User: The target is the heme-degrading monooxygenase IsdG: MSVVKINAISVPEGAGPELEKRFAARKHAVDQEPGFEGFQLLRPTAGEDRYFVVTTWASEEDFQRWRDGRMPAAHAAEQGGRPAPVATGADLLEFEVVDLG
The starting antibody Fv is: VH: QVQLQESGPGLVKPSQTLSLTCSFSGFSINNMSVAAGWIRQPSGKGLEWLAHIAANGEANYNPSLKSRLTISKDTSKNQVSLKITSVTAADTAVYFCAREHYYLDIILSWGQGTLVTVSS VL: DIQMTQSTSSLSASVGDRVTITCRASQSIDSELNWYQQKPGKAVKLLIYWAKFLQSGVPSRFSGSGSGTDYTLTISSLQQEDFATYFCQQSYSDHRTFGQGTKLEIK

Here is the predicted structure of the unmutated complex.
């Protein structure tokens, strides 16, 4: 089941073009990873003021393997019992893609 | 609220390995927008960036120190560590941990710093 | 390595003064320039990023400008709490580097 991971970025007024320029220069860092399906940078127009960095993965396992790929082997063995991270502000949003037919 | 807390030995003898740990609260080092790093300031001198590590474990190092530096993270403890091998008096400094915004390439938050003295 | 030079190591100024601190890069850094404030006993604070954008919570008397190799931090009307050491830092390369700092002192 495909998953979507969104990092929300707040930028000051007028900084949008600079952010977009930076992403144009480096947006493909993850393109060759197993299970990676796409990258988008979303510019806010209404209802939300933040930019969204959107990555799509073939599965949660594929995302976690990429995220955790440089972790020590002992930490990889702990994946099924991973402690909940310390709660922070809502700058990471996570979704499953529902198959509607 | 975001808090960064350095922990270190205070005093290290020459030729030993210096080990530092930074504990983070108020955010997760496993967040893709987060990189964590280390900066030092020798007495009476400027700031020297040492290393950072991204959520996926990708690390970058100060090239002049790279052979002696190792940065690592422990996501289960929400901690980042730095090791500096074969220390000398030149490694005496205040060591800061830092939270960077991975996509903005800025240092958002700094710890208070911990003094490490290399002395016999 | 990209070297960052703050040619003035200390400045003396009075409350109410307009102060300009300069920073020069050894090569063009495409406005990837940040300014930080350091005070004894306090955490270092981000003031300005990408040469000119004010970090949230930083007073509007702070401003940044410049491009290419030459950058400035300006304090339009100096306040008592602004006496500190100011560092520029480039993030253009993976090896971040800092200027040596400019200490702003009470005249």
């Amino acid at each position: 089941m495909s998953v979507v991971k969104i990092n929300a970025i707040s930028v000051p007024e007028g900084a949008g073009p600079e952010l977009e320029k930076r992403f144009a220069a480096r947006k493909h860092a993850v393109d060759q990873e197993p299970g990676f399906e796409g990258f988008q940078l979303l510019r806010p127009t209404a209802g939300e003021d933040r930019y969204f960095v959107v990555t799509t993965w073939a599965s949660e396992e594929d995302f976690q393997r990429w995220r955790d790929g440089r972790m020590p082997a002992a930490h990889a063995a702990e994946q099924g019992g991973r402690p909940a991270p310390v709660a922070t502000g809502a700058d990471l949003l996570e979704f499953e893609v529902v198959d509607l037919g | 609220q975001v808090q960064l807390q350095e922990s270190g030995p205070g005093l290290v003898k020459p030729s030993q390995t210096l080990s530092l740990t930074c504990s983070f609260s108020g955010f997760s080092i496993n967040n893709m927008s987060v990189a964590a790093g280390w900066i030092r300031q020798p007495s009476g001198k400027g700031l020297e960036w040492l290393a950072h590590i991204a959520a996926n474990g990708e690390a970058n190092y100060n090239p002049s120190l790279k052979s002696r530096l190792t940065i690592s993270k422990d996501t289960s403890k929400n901690q980042v560590s730095l090791k500096i091998t074969s220390v000398t008096a030149a490694d005496t400094a205040v060591y800061f941990c830092a939270r960077e915004h991975y996509y903005l390439d800025i240092i958002l938050s700094w710890g208070q710093g911990t003094l490490v003295t290399v002395s016999s | 390595d990209i070297q960052m030079t703050q040619s003035t190591s200390s400045l003396s100024a009075s409350v109410g003064d307009r102060v300009t601190i300069t920073c020069r890069a050894s090569q063009s850094i495409d406005s990837e320039l940040n300014w930080y404030q350091q005070k004894p006993g306090k955490a270092v604070k981000l003031l300005i990023y990408w040469a000119k954008f004010l970090q949230s919570g930083v007073p509007s008397r702070f401003s940044g400008s410049g491009s290419g190799t030459d950058y400035t931090l300006t304090i339009s009307s100096l306040q008592q709490e602004d006496f500190a050491t100011y560092f520029c830092q480039q993030s253009y390369s993976d090896h971040r580097t800092f200027g040596q700092g400019t200490k702003l002192e009470i005249k």
Where do they meet?

Advisor: The heavy-chain loops cover target strand residues Asn7, Ile9 and Val53, and helix residues Phe23, Phe63, Trp66 and Arg67. Light-chain aromatics lie along the target from Pro12 to Arg22, while acidic residues from both chains pair with target Lys21, Arg22 and Arg26. Numbering is sequential along each chain, not by an antibody scheme. All structures and changes in binding here are computed, not measured.

User: What do heavy-chain N31H and E58K do?

Advisor: Predicted binding is essentially unchanged. Histidine keeps the hydrogen bond that asparagine makes to target Asp91. Heavy-chain Glu58 only grazes target Arg70, and lysine finds no lasting partner, so the charge reversal probably has little to disrupt. The starting design stays.

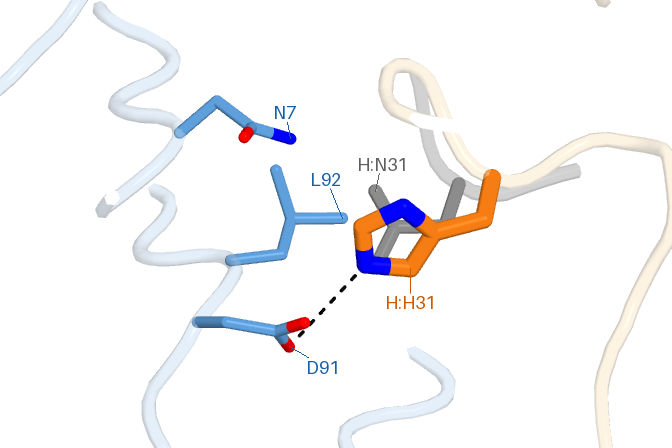
Heavy-chain N31H, with the old side chain gray, the new one orange, and target Asn7, Asp91 and Leu92 blue. Each close-up shows one of several predicted models, with close polar atoms joined by dashes; the text counts only contacts that most of the models share.

User: And heavy-chain M32P with A55V?

Advisor: Predicted affinity rises, making this the best design so far. Proline keeps methionine's contacts with target Phe63 and Trp66 and adds Leu92. Valine rests against target Trp66 and Arg67, where alanine hardly reaches Arg67. Hydrogen bonds also appear from heavy-chain Asn30, Ser33 and Tyr102 to target Arg67, Asn7 and Arg26, respectively. Proline may steady the loop while valine fills a gap, but their shares cannot be separated.

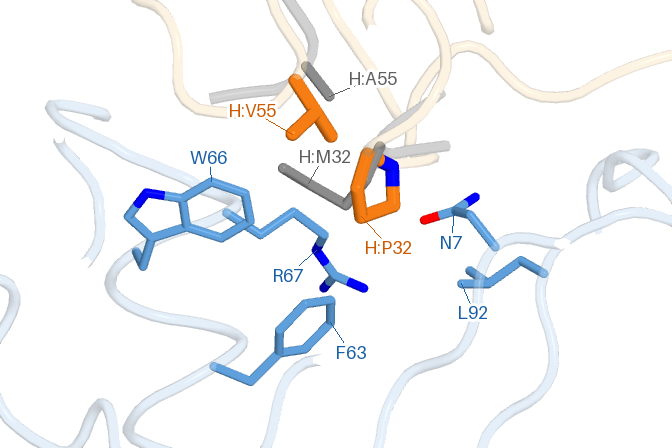
Heavy-chain M32P and A55V with target Asn7, Phe63, Trp66, Arg67 and Leu92.

User: What about adding heavy-chain G57Y?

Advisor: Computed binding goes up, and the substitution is carried forward. Glycine has no stable contact, whereas tyrosine lies against target Arg70 and Met71. A broad ring suits the long side chains of this target loop and probably extends the buried surface.

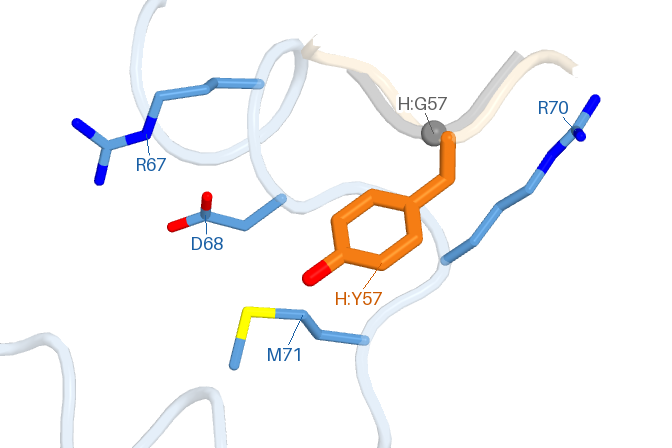
Heavy-chain G57Y with target Arg67, Asp68, Arg70 and Met71.

User: How do heavy-chain P32N, S33N and Y102E fare?

Advisor: Predicted binding is greatly reduced, so none is kept. Heavy-chain Asn32 retains target Leu92 but loses Phe63 and Trp66. Heavy-chain Asn33 bonds to the backbone of target Ala8 instead of to Asn7, and the glutamate loses tyrosine's backbone hydrogen bond with target Arg26. A polar amide plausibly suits the aromatic patch poorly, though any of the three could contribute.

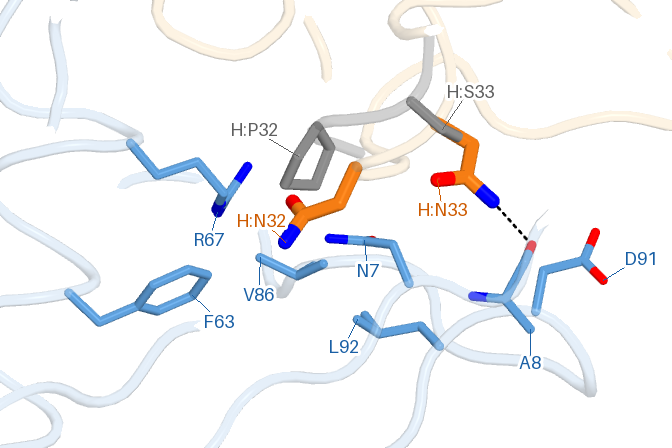
Heavy-chain P32N and S33N with target Asn7, Ala8, Phe63 and Leu92.

User: What happens with light-chain S31T?

Advisor: Predicted affinity holds about level, and serine stays. Threonine's extra methyl brings a residue with no regular contact just within reach of target Glu18, apparently too little to matter.

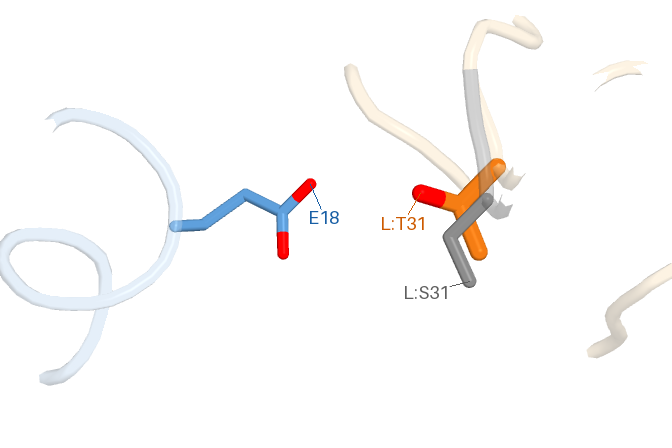
Light-chain S31T with target Glu18.

User: And heavy-chain H101F with light-chain F53M?

Advisor: Computed binding goes down sharply, and both are dropped. Phenylalanine keeps histidine's contact with target Ile9 and adds Phe23, but heavy-chain Tyr103 loses target Asn7 and Ile9, and heavy-chain Tyr102 loses its bond to target Arg26. Methionine keeps target Ala15 and Glu18 while giving up Pro12 and Gly14. The cost could come from a disturbed heavy-chain loop, the missing light-chain ring, or both.

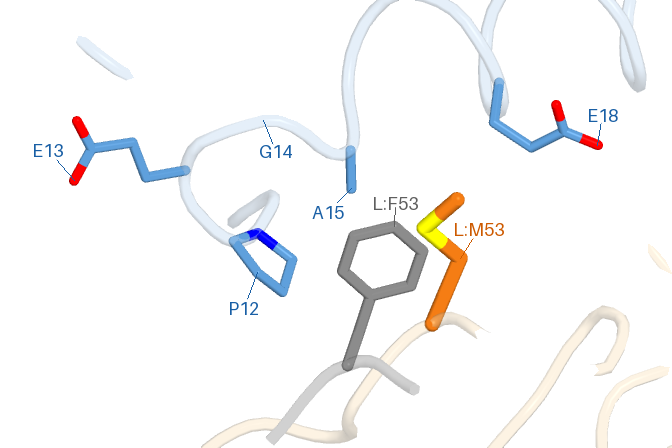
Light-chain F53M with target Pro12, Gly14, Ala15 and Glu18.

User: What about heavy-chain E58W and L104E with light-chain W50Y?

Advisor: Predicted affinity falls steeply, and the variant is set aside. The antibody adopts a different pose. Heavy-chain Trp58 reaches target Arg70, Ala73, Arg82 and Pro83, while heavy-chain residue 104 leaves target Ile9 for Ala15, Glu18 and Leu19. Light-chain Tyr50 meets target Ala15 and Glu18 but lacks tryptophan's contacts with Leu19 and Arg22. With the interface rearranged, no single substitution can be blamed.

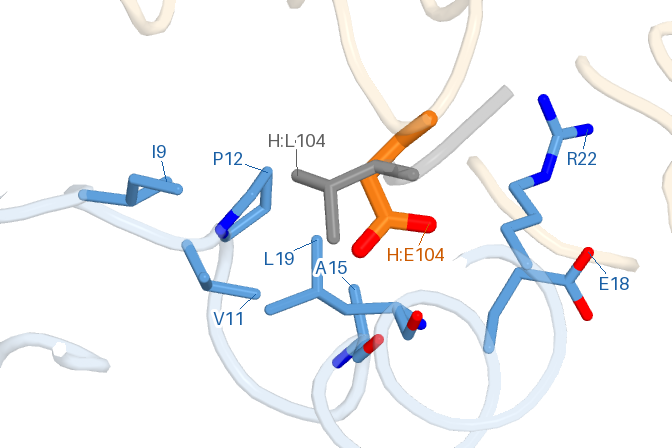
Heavy-chain L104E with target Ile9, Ala15, Glu18 and Leu19.

User: What does light-chain L54D do?

Advisor: It leaves predicted binding about the same and is not kept. Leucine and aspartate both merely brush target Pro12, which suggests that this position is peripheral enough to tolerate a charge.

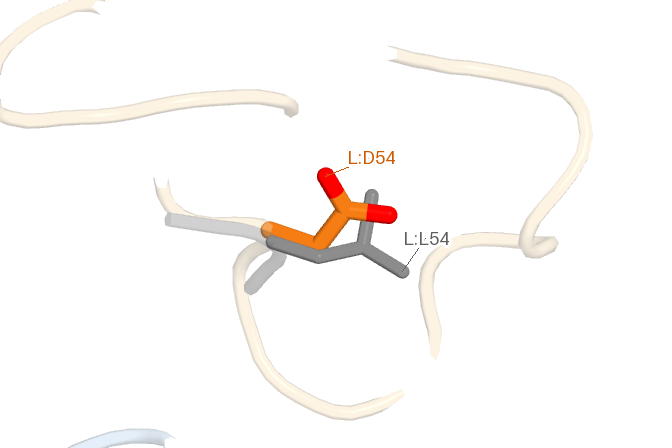
Light-chain L54D, with no target residue near enough to be drawn.

User: And heavy-chain Y102R?

Advisor: Computed binding hardly moves, so tyrosine remains. Either residue makes the backbone hydrogen bond with target Arg26, which may explain why such different side chains serve equally well.

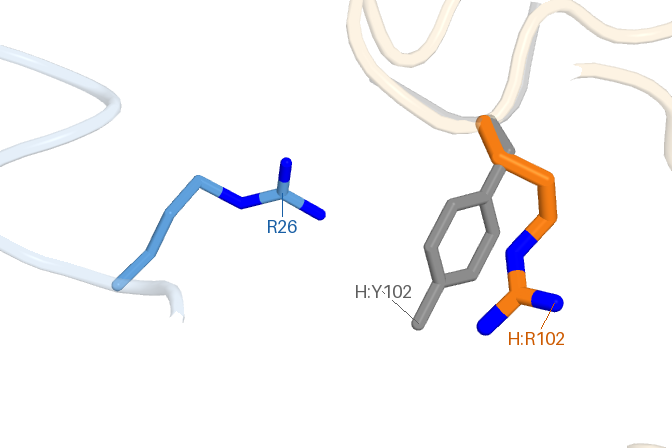
Heavy-chain Y102R with target Arg26.

User: How does heavy-chain L104E behave alone?

Advisor: Predicted binding is much reduced, and leucine stays. Glutamate still lies against target Ile9, but the bond between heavy-chain Tyr102 and target Arg26 disappears. A carboxylate beside isoleucine probably sheds water without gaining a compensating partner, so a contact can persist while its chemistry worsens.

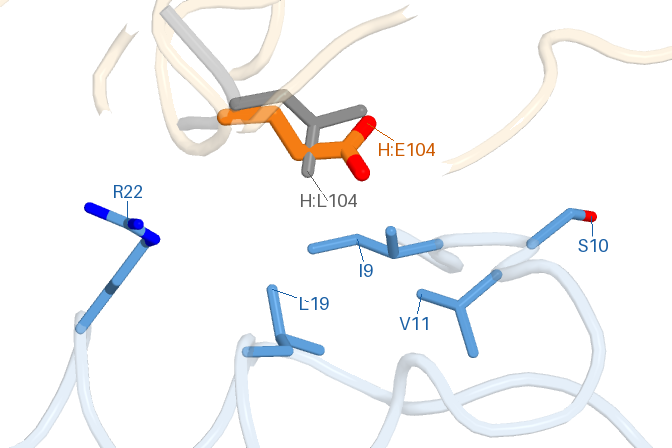
Heavy-chain L104E with target Ile9, Val11, Leu19 and Arg22.

User: What about heavy-chain P32M with light-chain F53W?

Advisor: Predicted affinity is roughly unchanged, and the pair is not adopted. Methionine keeps target Phe63 and Trp66 and trades Leu92 for Thr55, while neighbouring heavy-chain Ser33 loses target Asn7. Tryptophan covers target Pro12, Gly14 and Ala15 as phenylalanine does, but misses Glu18. Both substitutions may be neutral, or their effects may cancel.

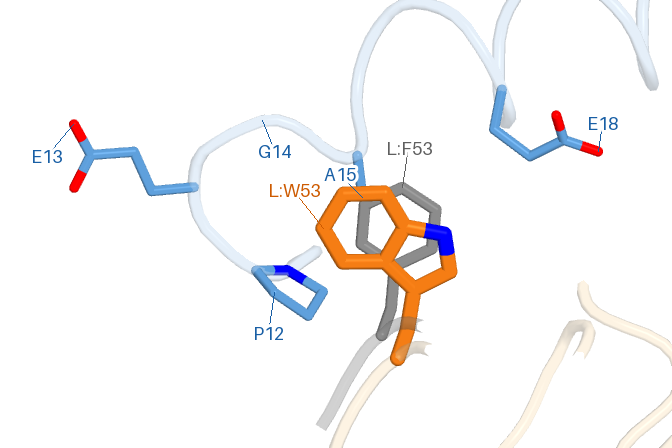
Light-chain F53W with target Pro12, Gly14, Ala15 and Glu18.

User: And heavy-chain G26M with Y103M?

Advisor: Computed binding goes down, so neither is retained. Heavy-chain Met26 loses glycine's faint contact with target Ala87 and Thr88. Heavy-chain Met103 still touches target Asn7, Ile9, Phe23 and Val53, but lacks tyrosine's backbone hydrogen bonds with Arg22 and Arg26. Heavy-chain Ser33 and Tyr102 lose their bonds too. The rigid ring may position the loop better, although this variant does not isolate it.

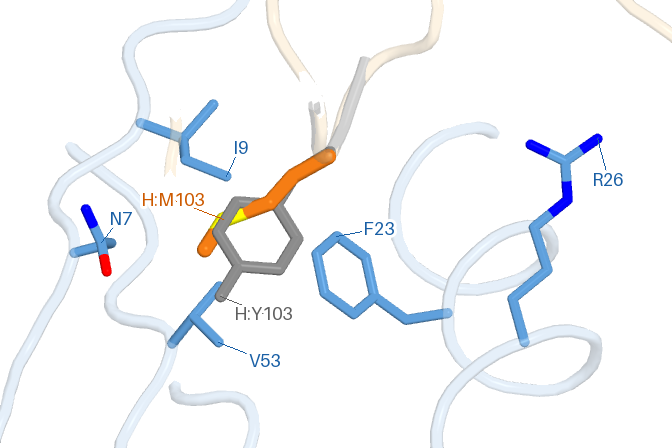
Heavy-chain Y103M with target Asn7, Ile9, Phe23, Arg26 and Val53.

User: What comes of heavy-chain S33A with light-chain E32D and F53W?

Advisor: Predicted binding is improved, and all three enter the best design so far. Alanine stays against target Asn7 without serine's hydrogen bond. Tryptophan again covers target Pro12, Gly14 and Ala15. The shorter aspartate keeps the salt bridge to target Arg22, which gains a backbone hydrogen bond with light-chain Ser31 and loses its bridge to heavy-chain Asp105. That arginine may sit better against the light chain, but the contacts do not clearly explain the gain.

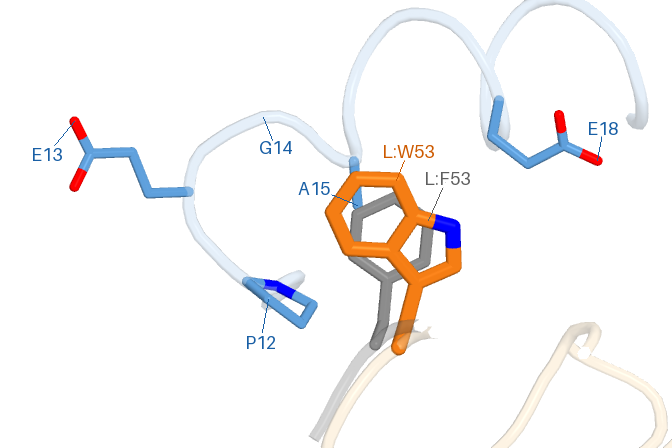
Light-chain F53W with target Pro12, Glu13, Gly14, Ala15 and Glu18.

User: How about heavy-chain V55G with light-chain Y49T?

Advisor: There is a large fall in predicted affinity, and both are discarded. Glycine loses valine's contact with target Trp66 and scarcely reaches Arg67. Threonine only skims target Pro12, on which tyrosine rests. Both substitutions remove bulk, probably leaving gaps in separate parts of the interface.

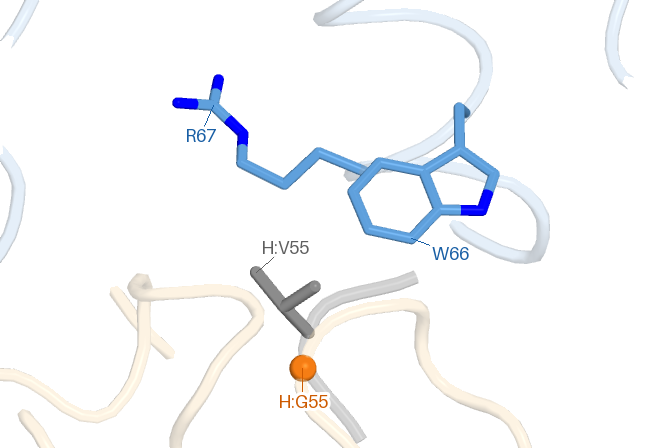
Heavy-chain V55G with target Trp66 and Arg67.

User: And heavy-chain Y57F with light-chain W50Y?

Advisor: Computed binding goes far down, so the best design so far stands. The pose shifts, with phenylalanine keeping target Met71 but losing Arg70 and Pro72. Light-chain Tyr50 again gives up target Leu19 and Arg22 and gains Ala15. Both variants containing W50Y move the antibody, which hints that the larger ring anchors it, but that substitution never appears alone.

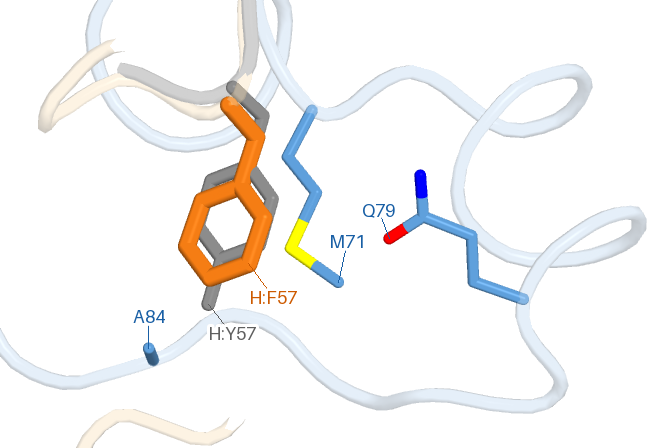
Heavy-chain Y57F, with the old binder laid onto the new pose, beside target Met71, Gln79 and Ala84.

User: What do heavy-chain F27R, N31L and N56V do?

Advisor: They strongly reduce predicted binding and are not kept. Arginine forms a salt bridge with target Asp91, where phenylalanine only brushes the nearby loop. However, leucine cannot make the hydrogen bond from heavy-chain Asn31, whose partner is now target Asn7. Valine loses target Trp66 and most of the contact with Arg67. The pose shifts and heavy-chain Tyr57 leaves its target loop, losses that apparently outweigh the new bridge.

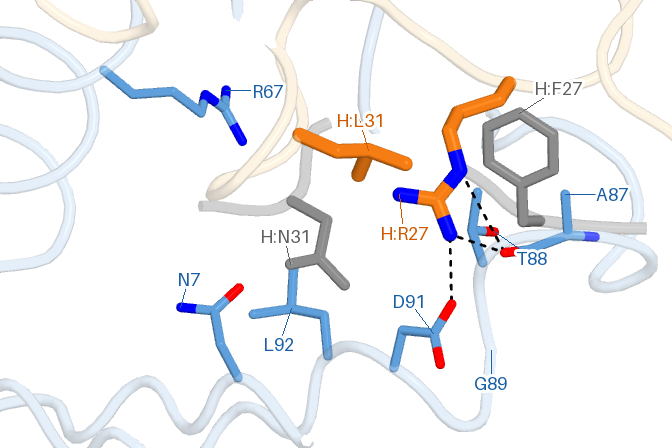
Heavy-chain N31L and F27R with target Asn7, Arg67, Asp91 and Leu92.

User: What about heavy-chain S28H with light-chain D32E?

Advisor: Predicted affinity falls, and neither is adopted. Histidine settles against target Thr88, which serine only grazes. Glutamate keeps the salt bridge to target Arg22, but light-chain Ser31 loses its bond to that arginine. This fits a preference for the shorter acid, though histidine could also be responsible.

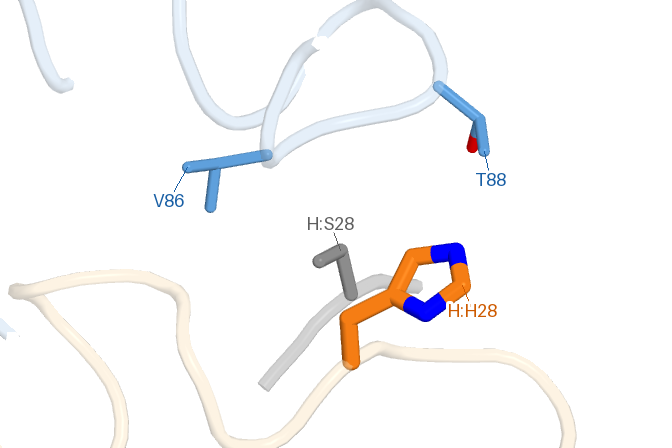
Heavy-chain S28H with target Val86 and Thr88.

User: Which design is best overall?

Advisor: It carries heavy-chain M32P, S33A, A55V and G57Y with light-chain E32D and F53W. Its predicted binding is greatly improved over the start, and its interface is modelled with confidence.
Its sequence is: VH: QVQLQESGPGLVKPSQTLSLTCSFSGFSINNPAVAAGWIRQPSGKGLEWLAHIAVNYEANYNPSLKSRLTISKDTSKNQVSLKITSVTAADTAVYFCAREHYYLDIILSWGQGTLVTVSS VL: DIQMTQSTSSLSASVGDRVTITCRASQSIDSDLNWYQQKPGKAVKLLIYWAKWLQSGVPSRFSGSGSGTDYTLTISSLQQEDFATYFCQQSYSDHRTFGQGTKLEIK

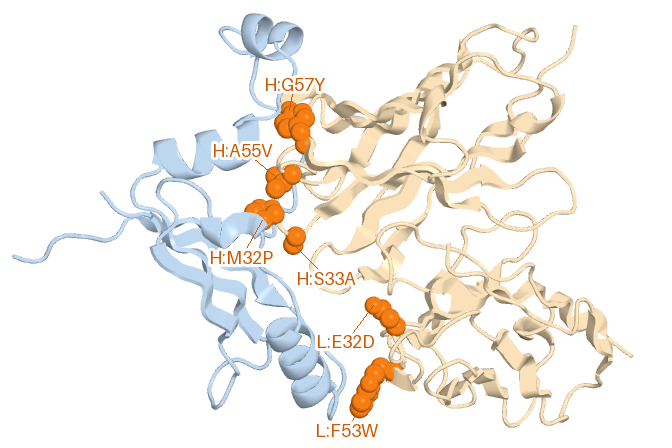
The final complex, with the target pale blue, the binder pale orange, and side chains that differ from the start as orange spheres.

User: What does this target want from a binder?

Advisor: The predictions favor an uncharged core around target Ile9, with heavy-chain His101, Tyr103 and Leu104, the tyrosine also reaching target Phe23 and Val53. Around target Trp66 they favor compact nonpolar residues, heavy-chain Pro32 and Val55, supported by Asn56, with heavy-chain Asn31 bonding to target Asn7. Heavy-chain Tyr57, a ring against target Arg70 and Met71, is the one gain traced to a single substitution.

They also favor aromatics at light-chain positions 49, 50 and 53, along target Pro12 to Arg22. Acids belong opposite the target's basic residues: light-chain Asp30 at Lys21, light-chain Asp32 at Arg22, and heavy-chain Asp105 at Arg26. Light-chain positions 31 and 54 and heavy-chain position 102 tolerate the single substitutions tried.

The clearest thing to avoid is a negative charge at heavy-chain position 104. With less certainty, since the substitutions come in groups, the predictions also disfavor shrinking the light-chain aromatics or heavy-chain Val55, putting a polar residue at heavy-chain position 32, and replacing heavy-chain Asn31 and Asn56 with hydrophobic residues.